The target is an EthD domain-containing protein from leotiomyceta: MASTTSPNTSQATVLYPNTDASTFDLEYYLKTHMPLVDEHWGPKGLKGWTITKYVTADGNEPKFSIAAVLTWESDAHALDALKSEAAKIVLGDIPKFSNVEPVVMLGSVIAAKGSMS

The starting antibody Fv, numbered sequentially along each chain (H: heavy, L: light; target residues carry no prefix): VH: EVQLVESGGDLVKPGGSLKLSCAASGFTFSDYWMSWVRQTPDKRLEWVATIKDDGSETYYPDTVKGRFTISRDNAKNTLYLQMSSLKSEDTAMYYCTRLEYGKWFHFDIEFYWGQGTSVTVSS VL: NIMMTQSPSSLAVSAGEKVTMNCKSSQSLFHLYPFQDYLAWYQQKPGQSPKLLIYWASDRASGVPDRFTGSGSGTDFTLTISSVQTEDLAVYYCHQYYKKPPFTFGGGTKLEIK

Here is the predicted structure of the unmutated complex.
């Protein structure tokens, strides 16, 4: 198994819809919200995260403007973090940078390939 | 202090009409979705109508759809329920409720209930 | 519409006893955002309006005693009173507030104190 990924790890994917009326404060997100995530979920087995800003690639606006993928050590770590009181702080902060409700999906990593890319 | 005060309940005949009011105070009324919930004589609770914070969306169960109209006046901090074509099964205590915390996400959800206003539909 | 079924419809216990009452929904009340079950418990004492006891299936509302515990997830939920007191004489209702209306109630469980 690659040292950066494992079939035992768990991921939350958080997608922010891109609509005519949607707004997203990227500066607050990166400078305030993501440090809050690290503070509260880092000690609970959060291994890392990536943030993607989607772009117009085919002449149309993307359906989502921003995605966050958060990786935990295991499904148990992810569930414990999401059930914790700290999750109320992290998830309750979302209205400060987004005026739309995110789409959240949770899953287990079942395959990964990093050493061959 | 959050207060919800219902009024307008009365004894009416089947087929009649009645308009209920709910005066709201102690919070920013226009930030919250509001509902009417009724309690029938057998003590069952039944949701009756819901209105979005800006009044742009309304929802009803099939049992009252077409007969009841929920509305709000955000300038007067008042919720209304216009009832028509009343039936004996509409006999209940009608409660004004504040639904959710007004935004699509909060950690605290407290439903506040008024004291109720009594509607009796009887020949 | 989400159907809410409560059991038992009534029970009577002596003060100090533990009671458990159940609530079942016709579909899951859990949602990944905000990672919570959209389930509340209300207490209605004789002659009073309903009062919120529990929200998010297990969170006690402000001022609710520790003896009240909500548990369960998905479709099956439980309200437990660890040591019933005489002031707990009431009807208890479960209530779903899943996302958007319609919001529905269970039929209630009447608790009497012998």
């Amino acid at each position: 198994m690659a040292s950066t990924t494992s079939p035992n790890t768990s991921q939350a994917t958080v997608l922010y819809p891109n609509t005519d009326a949607s707004t997203f404060d990227l500066e607050y997100y990166l400078k305030t919200h993501m440090p809050l995530v690290d503070e509260h979920w880092g000690p609970k087995g959060l291994k890392g995260w990536t943030i993607t800003k989607y772009v117009t690639a085919d002449g149309n606006e993307p359906k989502f403007s921003i995605a966050a993928v958060l990786t935990w050590e295991s499904d148990a770590h992810a569930l414990d973090a999401l059930k914790s009181e700290a999750a109320k702080i992290v998830l309750g902060d979302i209205p400060k940078f987004s005026n739309v409700e995110p789409v959240v999906m949770l899953g287990s990593v079942i395959a990964a390939k990093g050493s061959m890319s | 202090e959050v207060q919800l005060v219902e009024s307008g309940g009365d004894l009416v005949k089947p087929g009649g009409s009645l308009k209920l009011s709910c005066a709201a105070s102690g919070f920013t009324f226009s930030d919250y979705w509001m509902s009417w919930v009724r309690q029938t004589p057998d003590k069952r609770l039944e949701w009756v109508a819901t209105i979005k914070d800006d009044g742009s969306e309304t929802y009803y169960p099939d049992t009252v759809k077409g007969r009841f109209t929920i509305s709000r006046d955000n300038a007067k901090n008042t919720l209304y329920l216009q009832m028509s074509s009343l039936k004996s099964e509409d006999t209940a205590m009608y409660y004004c409720t504040r639904l959710e915390y007004g935004k699509w996400f909060h950690f605290d959800i407290e439903f506040y209930w008024g004291q109720g206003t009594s509607v009796t539909v009887s020949s | 519409n989400i159907m809410m079924t409560q059991s038992p419809s009534s029970l009577a216990v002596s003060a100090g006893e533990k009671v458990t009452m159940n609530c079942k929904s016709s579909q899951s009340l859990f949602h990944l955002y905000p990672f919570q079950d959209y389930l509340a418990w209300y207490q209605q004492k004789p002659g009073q309006s309903p009062k919120l006891l529990i929200y998010w299936a297990s969170d006690r509302a402000s001022g609710v005693p520790d003896r009240f515990t909500g548990s369960g997830s998905g479709t099956d939920f439980t309200l437990t009173i660890s040591s019933v007191q005489t002031e707990d004489l009431a009807v208890y209702y479960c209530h779903q507030y899943y996302k958007k209306p319609p919001f529905t109630f269970g039929g209630g469980t009447k608790l009497e104190i012998k």

All structures and outcomes here come from a prediction model rather than measurement, and real binding may differ.

Problem. What does H:F107N/L:H31A/L:L32Y, in CDR-H3 and CDR-L1, do to the starting design?

Solution. The variant is predicted to bind more tightly and becomes the baseline. L:Y32 lies against the strand residues V104 and L106, as the leucine did, but gives up M105. L:A31 loses a faint touch on E101, while H:N107 grazes G92 where the phenylalanine had no steady partner. An aromatic ring may suit the hydrophobic strand, though no single replacement can take the credit.

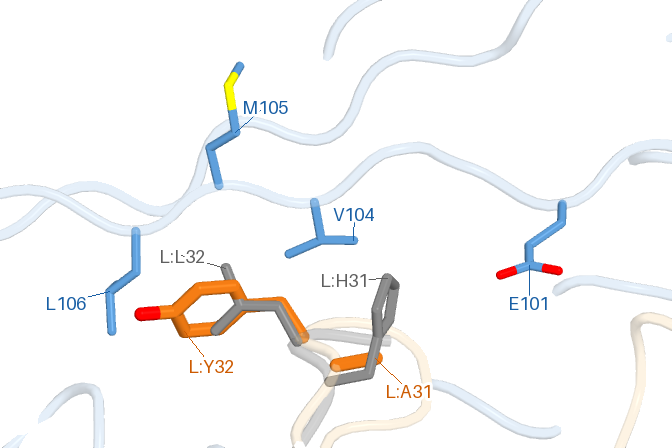
L:L32Y and L:H31A near E101, V104, M105 and L106, with old side chains gray, new ones orange and target residues blue. Only one of the repeated predictions is pictured each time, with dashes for its possible hydrogen bonds; only those that persist from model to model count as bonds in the text.

Problem. How does H:W104Y/H:F105Q/L:F35M fare, exchanging aromatic rings in both loops?

Solution. It is predicted to bind much more weakly, and the model cannot place it reliably. In the baseline, H:W104 spans I94, P95 and the loop from N99 to E101, H:F105 rests on G92 and P95, and L:F35 meets the helical L79, L82 and K83. Smaller, more polar or more flexible side chains probably cover these surfaces less well.

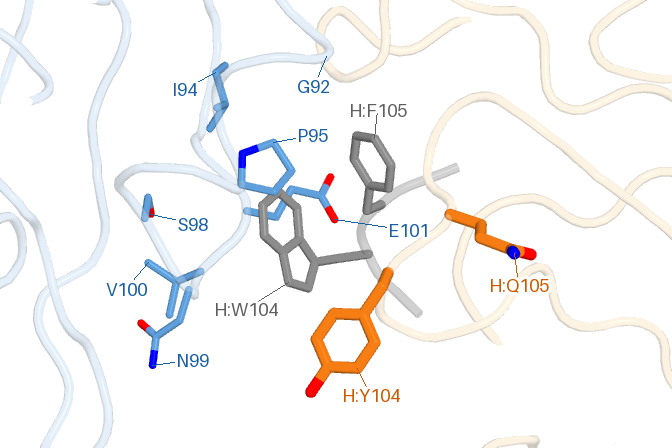
H:W104Y and H:F105Q laid onto the earlier pose, near G92, I94, P95 and S98 to E101.

Problem. What about L:Y33R/L:F35H in CDR-L1, together with L:D59Y in CDR-L2?

Solution. Much weaker binding is predicted, with no dependable pose. L:Y33 normally sits among L91, I94, E101 and P102, a largely nonpolar site where a charged arginine may be costly to bury. Histidine brings polarity to the leucines beside L:F35, and tyrosine cannot keep the salt bridge from L:D59 to K88.

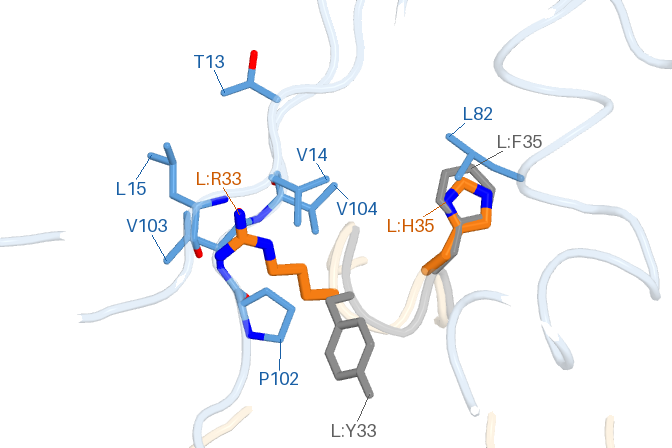
L:Y33R and L:F35H laid onto the earlier pose, near T13 to L15, L82 and P102 to V104.

Problem. Suppose only CDR-H3 changes, through H:E100P/H:F105Y. What follows?

Solution. The variant is predicted to bind far more weakly, and its placement is uncertain. H:E100 has no steady target contact to lose, and tyrosine keeps the ring that H:F105 sets against G92 and P95. Proline restricts the backbone and might alter the loop, but the contacts do not explain this result.

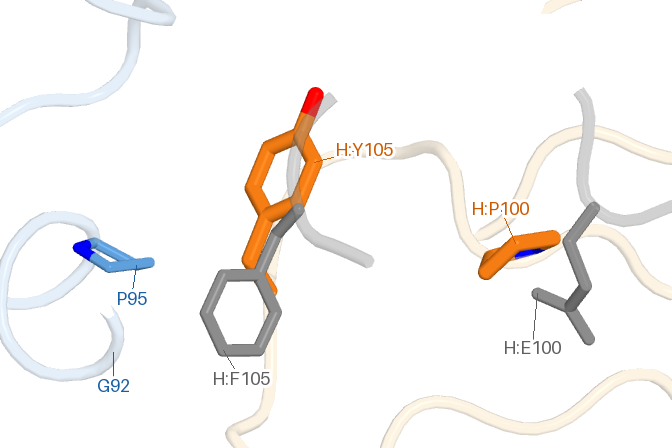
H:F105Y and H:E100P, with target G92 and P95.

Problem. How does CDR-L1 respond to L:Y33S/L:F35Y/L:Q36D?

Solution. Predicted binding is much weaker, and no trustworthy complex emerges. Serine is too short to reproduce the reach of L:Y33 from L91 to P102, while L:Y35 brings a hydroxyl to the site by L79 and L82. L:Q36 only brushed K88, so the aromatic replacements are the likelier causes.

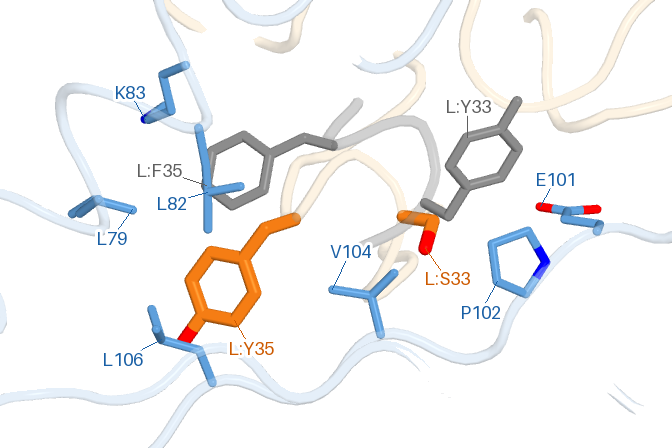
L:F35Y and L:Y33S near L79, L82, K83, E101, P102, V104 and L106.

Problem. What happens with L:Y32D/L:F35I in the same loop?

Solution. This pair is also predicted to bind much more weakly, without a settled pose. Aspartate puts a charge where L:Y32 covered V104 and L106. Isoleucine remains hydrophobic, but its branched shape may fit L79, L82 and K83 less well than a flat ring.

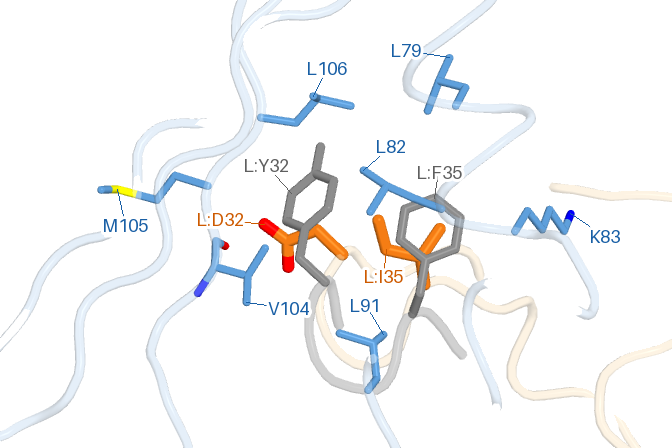
L:F35I and L:Y32D near L79, L82, K83, L91 and V104 to L106.

Problem. What is the effect of H:K103E/H:F105Y in CDR-H3?

Solution. The variant is predicted to bind more tightly, and both replacements carry forward. H:Y105 lies against L91 and G92, whereas the phenylalanine met G92 and P95. Neither lysine nor glutamate at H:103 holds a steady contact, so any benefit of reversing that charge is presumably indirect. H:F105Y did badly alongside H:E100P, which shows how much a replacement's company can matter.

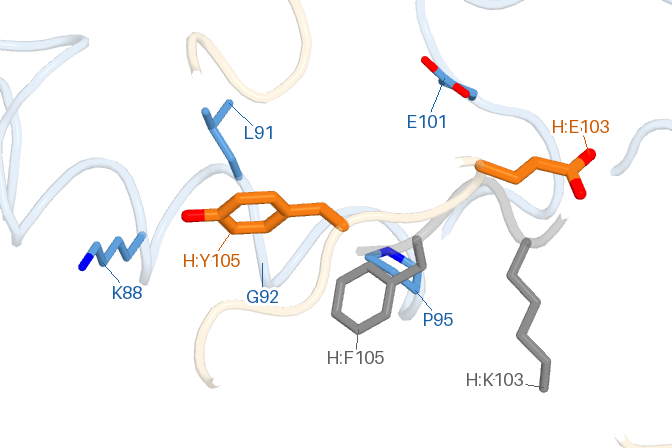
H:F105Y and H:K103E near K88, L91, G92, P95 and E101.

Problem. Against this new baseline, how does H:Y105P/L:Y32S/L:Q36I compare?

Solution. It is predicted to bind far more weakly, in a shifted pose. H:P105 meets P95 instead of L91 and G92, L:S32 just grazes V104, and L:I36 loses the light touch on K88. Hydrogen bonds from L:Y33 to the L91 backbone and from H:N107 to the K88 backbone disappear, along with the packing of H:N107. L:F35 gains V104 and L:D37 forms a salt bridge with K83, but these apparently cannot make up for the losses.

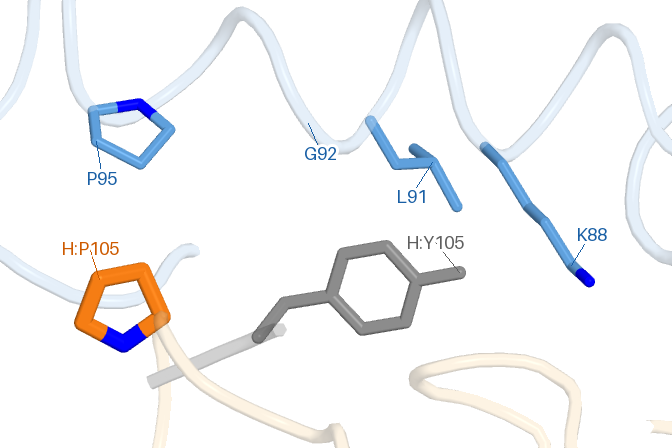
H:Y105P near K88, L91, G92 and P95.

Problem. What comes of H:W104G/L:F35G/L:Y98S, which extends to CDR-L3?

Solution. Binding is predicted to be much weaker, with no reliable placement. Glycine removes the side chain of H:W104 from the surface around P95 and V100, and that of L:F35 from L79, L82, K83 and, in this baseline, L106. It may also loosen both loops. L:Y98 had no steady target contact, making it a less obvious cause.

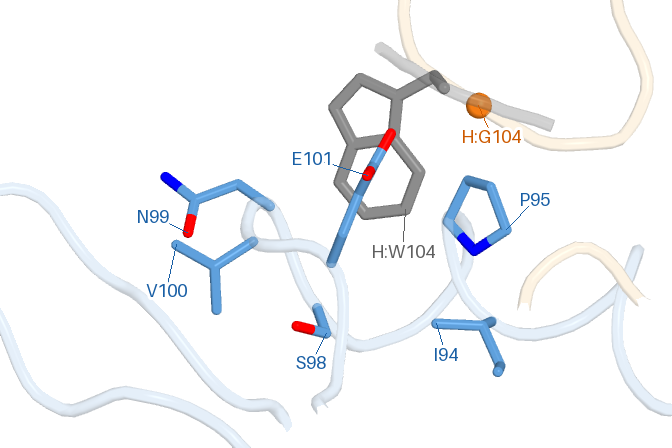
H:W104G near I94, P95 and S98 to E101.

Problem. How does H:E103Y/H:Y105R/L:F35I perform?

Solution. The variant is predicted to bind much more weakly, and the model finds no convincing pose. H:E103 has no direct contact to lose, but arginine substitutes a flexible, charged chain for the ring on L91 and G92. L:F35I appears in a large loss again, suggesting that hydrophobicity alone is not enough there, although its companions could be responsible.

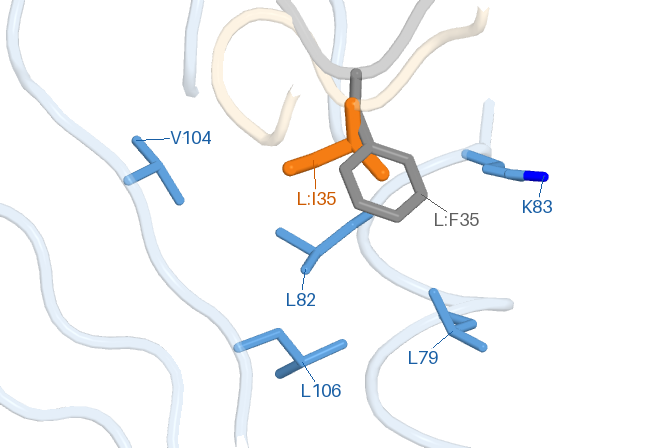
L:F35I near L79, L82, K83, V104 and L106.

Problem. What should we expect from H:N107R/L:Y32H/L:Y33H?

Solution. Far weaker binding is predicted, and the pose is unresolved. Histidine is smaller and more polar than tyrosine, so it probably covers V104 and L106 poorly from L:32 and struggles to reach the L91 backbone from L:33. Arginine puts a positive charge where H:N107 packed against K88 and hydrogen-bonded to its backbone.

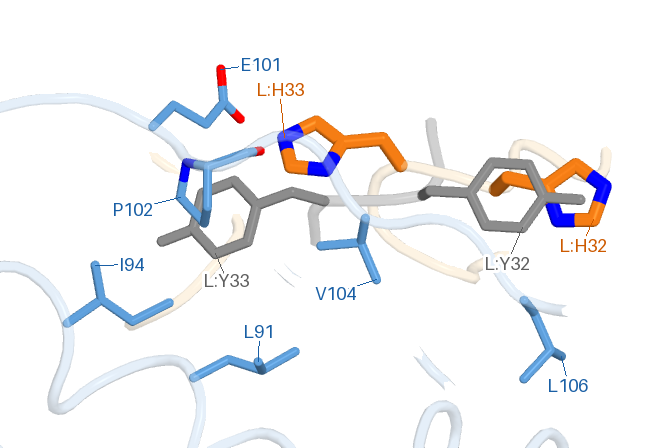
L:Y33H and L:Y32H near L91, I94, E101, P102, V104 and L106.

Problem. What does H:E100P/H:G102L/H:H106S, all within CDR-H3, do?

Solution. It is predicted to bind more tightly and becomes the baseline. None of these positions steadily touches the target before or after, and H:N107 even loses its hold on K88, so the contacts do not explain the gain. Adding proline and removing glycine may stiffen the loop in a useful shape. H:E100P and H:Y105 now coexist, so their earlier poor showing seems to depend on the surrounding residues.

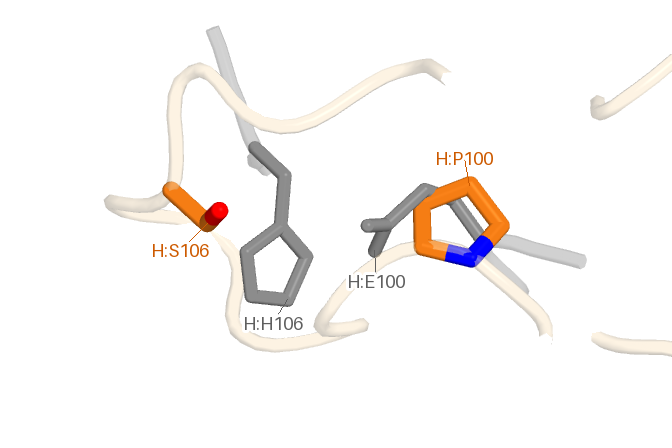
H:H106S and H:E100P, with the old binder laid onto the new pose and no target residue close enough to draw.

Problem. Where does H:Y105M/L:P34V/L:F35M leave the design?

Solution. It is predicted to bind much more weakly, with no secure pose. Flexible methionines replace the ring of H:Y105, now resting on P95, and that of L:F35 among the leucines. L:P34 only skims L91, but its rigid backbone may help position the aromatic residues on either side.

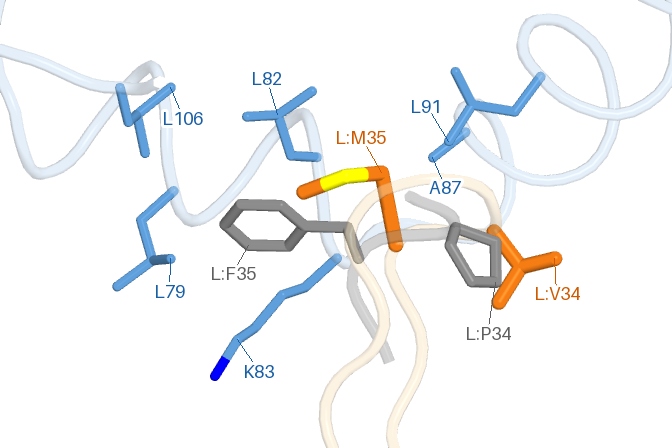
L:F35M and L:P34V near L79, L82, K83, A87, L91 and L106.

Problem. And L:P34L/L:F35E, confined to CDR-L1?

Solution. Again the prediction is for much weaker binding, and the placement is doubtful. Glutamate could in principle pair with K83, but it would also bring a charge against L79, L82 and L106. Leucine at L:34, just beside L91, removes the proline's constraint on the loop.

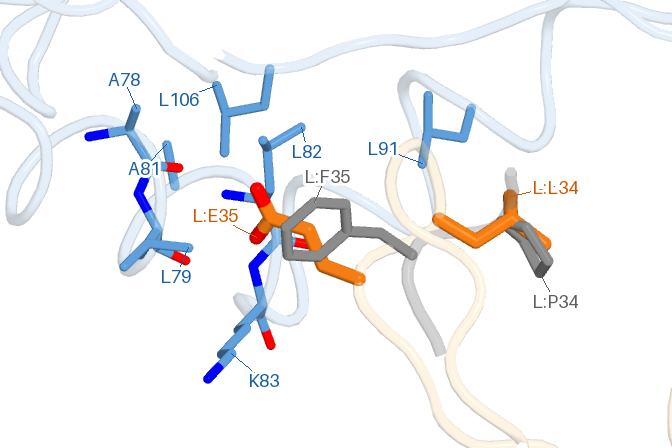
L:F35E and L:P34L laid onto the earlier pose, near L79, L82, K83, L91 and L106.

Problem. What happens when tyrosines give way to nonpolar residues in H:Y105F/L:Y32L/L:Y33F?

Solution. The variant is predicted to bind far more weakly, although most packing survives. H:F105 still meets P95, L:L32 adds M105 to V104 and L106, and L:F33 keeps the tyrosine's neighbors while adding V104. However, L:F33 has no hydroxyl and loses the hydrogen bond to the L91 backbone, and L:F35 loses L106. That bond is a plausible cause, though it is not tested alone.

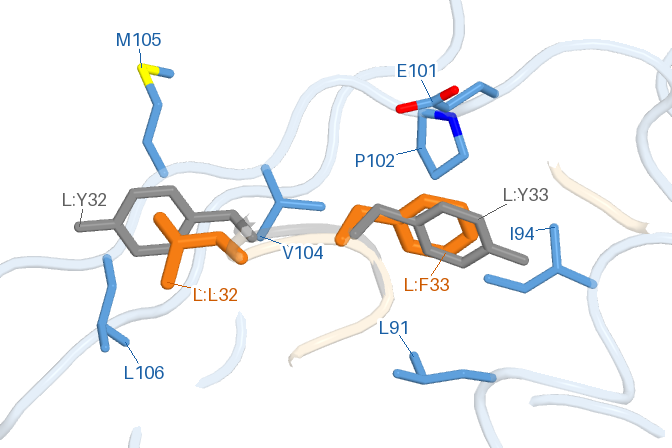
L:Y33F and L:Y32L near L91, I94, E101, P102 and V104 to L106.

Problem. How does H:E103K/H:N107F/L:Y32L, which restores starting residues, compare with the baseline?

Solution. It is predicted to bind more weakly. H:103 stays out of contact, H:F107 gains G92, and L:L32 trades L106 for M105, a hint that tyrosine suits this strand better. The loss is smaller than in the previous variant, which shared L:Y32L, so L:Y33F or H:Y105F probably contributed there.

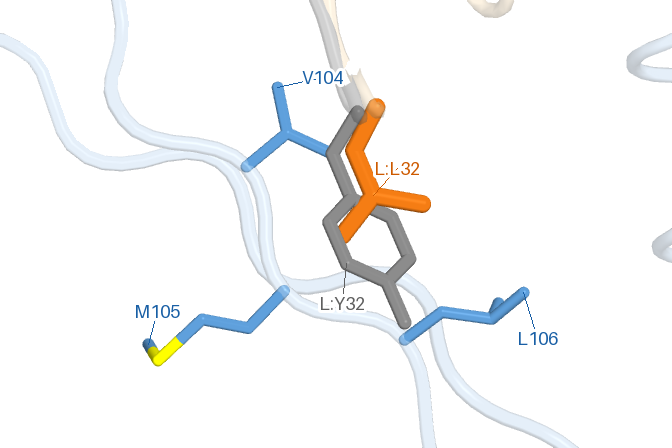
L:Y32L beside V104, M105 and L106.

Problem. What do the different rings of L:Y33H/L:F35W bring to CDR-L1?

Solution. Much weaker binding is predicted, without a credible pose. Histidine is unlikely to match both the packing of L:Y33 and its bond to the L91 backbone, while tryptophan may be too bulky for the space among L79, L82, K83 and L106. Aromatic character alone does not seem to suffice.

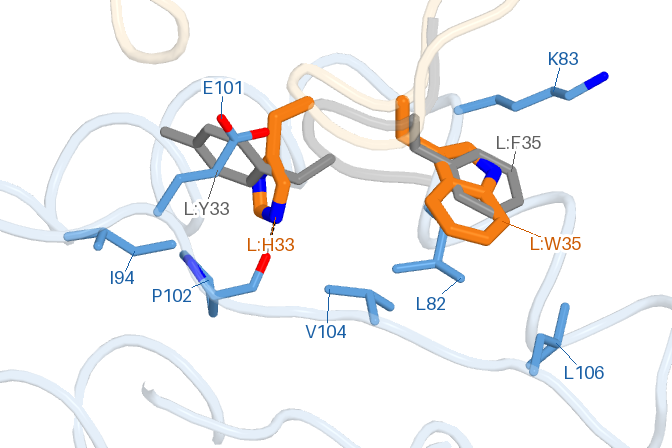
L:F35W and L:Y33H near L82, K83, I94, E101, P102, V104 and L106.

The best design carries H:E100P/H:G102L/H:K103E/H:F105Y/H:H106S/H:F107N/L:H31A/L:L32Y. It is predicted to bind much more tightly than the start, with a confidently modelled interface.

Its sequence is: VH: EVQLVESGGDLVKPGGSLKLSCAASGFTFSDYWMSWVRQTPDKRLEWVATIKDDGSETYYPDTVKGRFTISRDNAKNTLYLQMSSLKSEDTAMYYCTRLPYLEWYSNDIEFYWGQGTSVTVSS VL: NIMMTQSPSSLAVSAGEKVTMNCKSSQSLFAYYPFQDYLAWYQQKPGQSPKLLIYWASDRASGVPDRFTGSGSGTDFTLTISSVQTEDLAVYYCHQYYKKPPFTFGGGTKLEIK

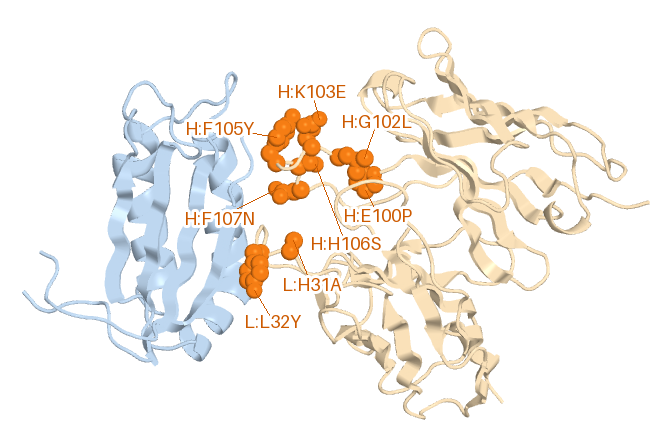
The whole final complex, with the target pale blue, the binder pale orange and side chains that differ from the start as orange spheres.

For this target, the predictions favor aromatic side chains of particular shapes on a largely hydrophobic surface. In CDR-L1, that means tyrosine at L:32 on V104 and L106, tyrosine at L:33 between L91 and P102 with its hydrogen bond to the L91 backbone, and phenylalanine at L:35 against L79, L82, K83 and L106. In CDR-H3, it means tryptophan at H:104 across I94, P95 and N99 to E101, and tyrosine at H:105 on P95. Salt bridges from L:D59 to K88 and from L:K99 to E101 complete the interface, although L:D59 also lies near the like-charged E85.

The predictions argue against shrinking or charging these aromatic positions, or disturbing L:P34. Every variant replacing L:Y33, L:F35 or H:W104 is predicted to bind much more weakly, though always with other replacements present. The more promising room for change lies in CDR-H3 positions with little direct contact, where combinations seem to matter more than individual residues.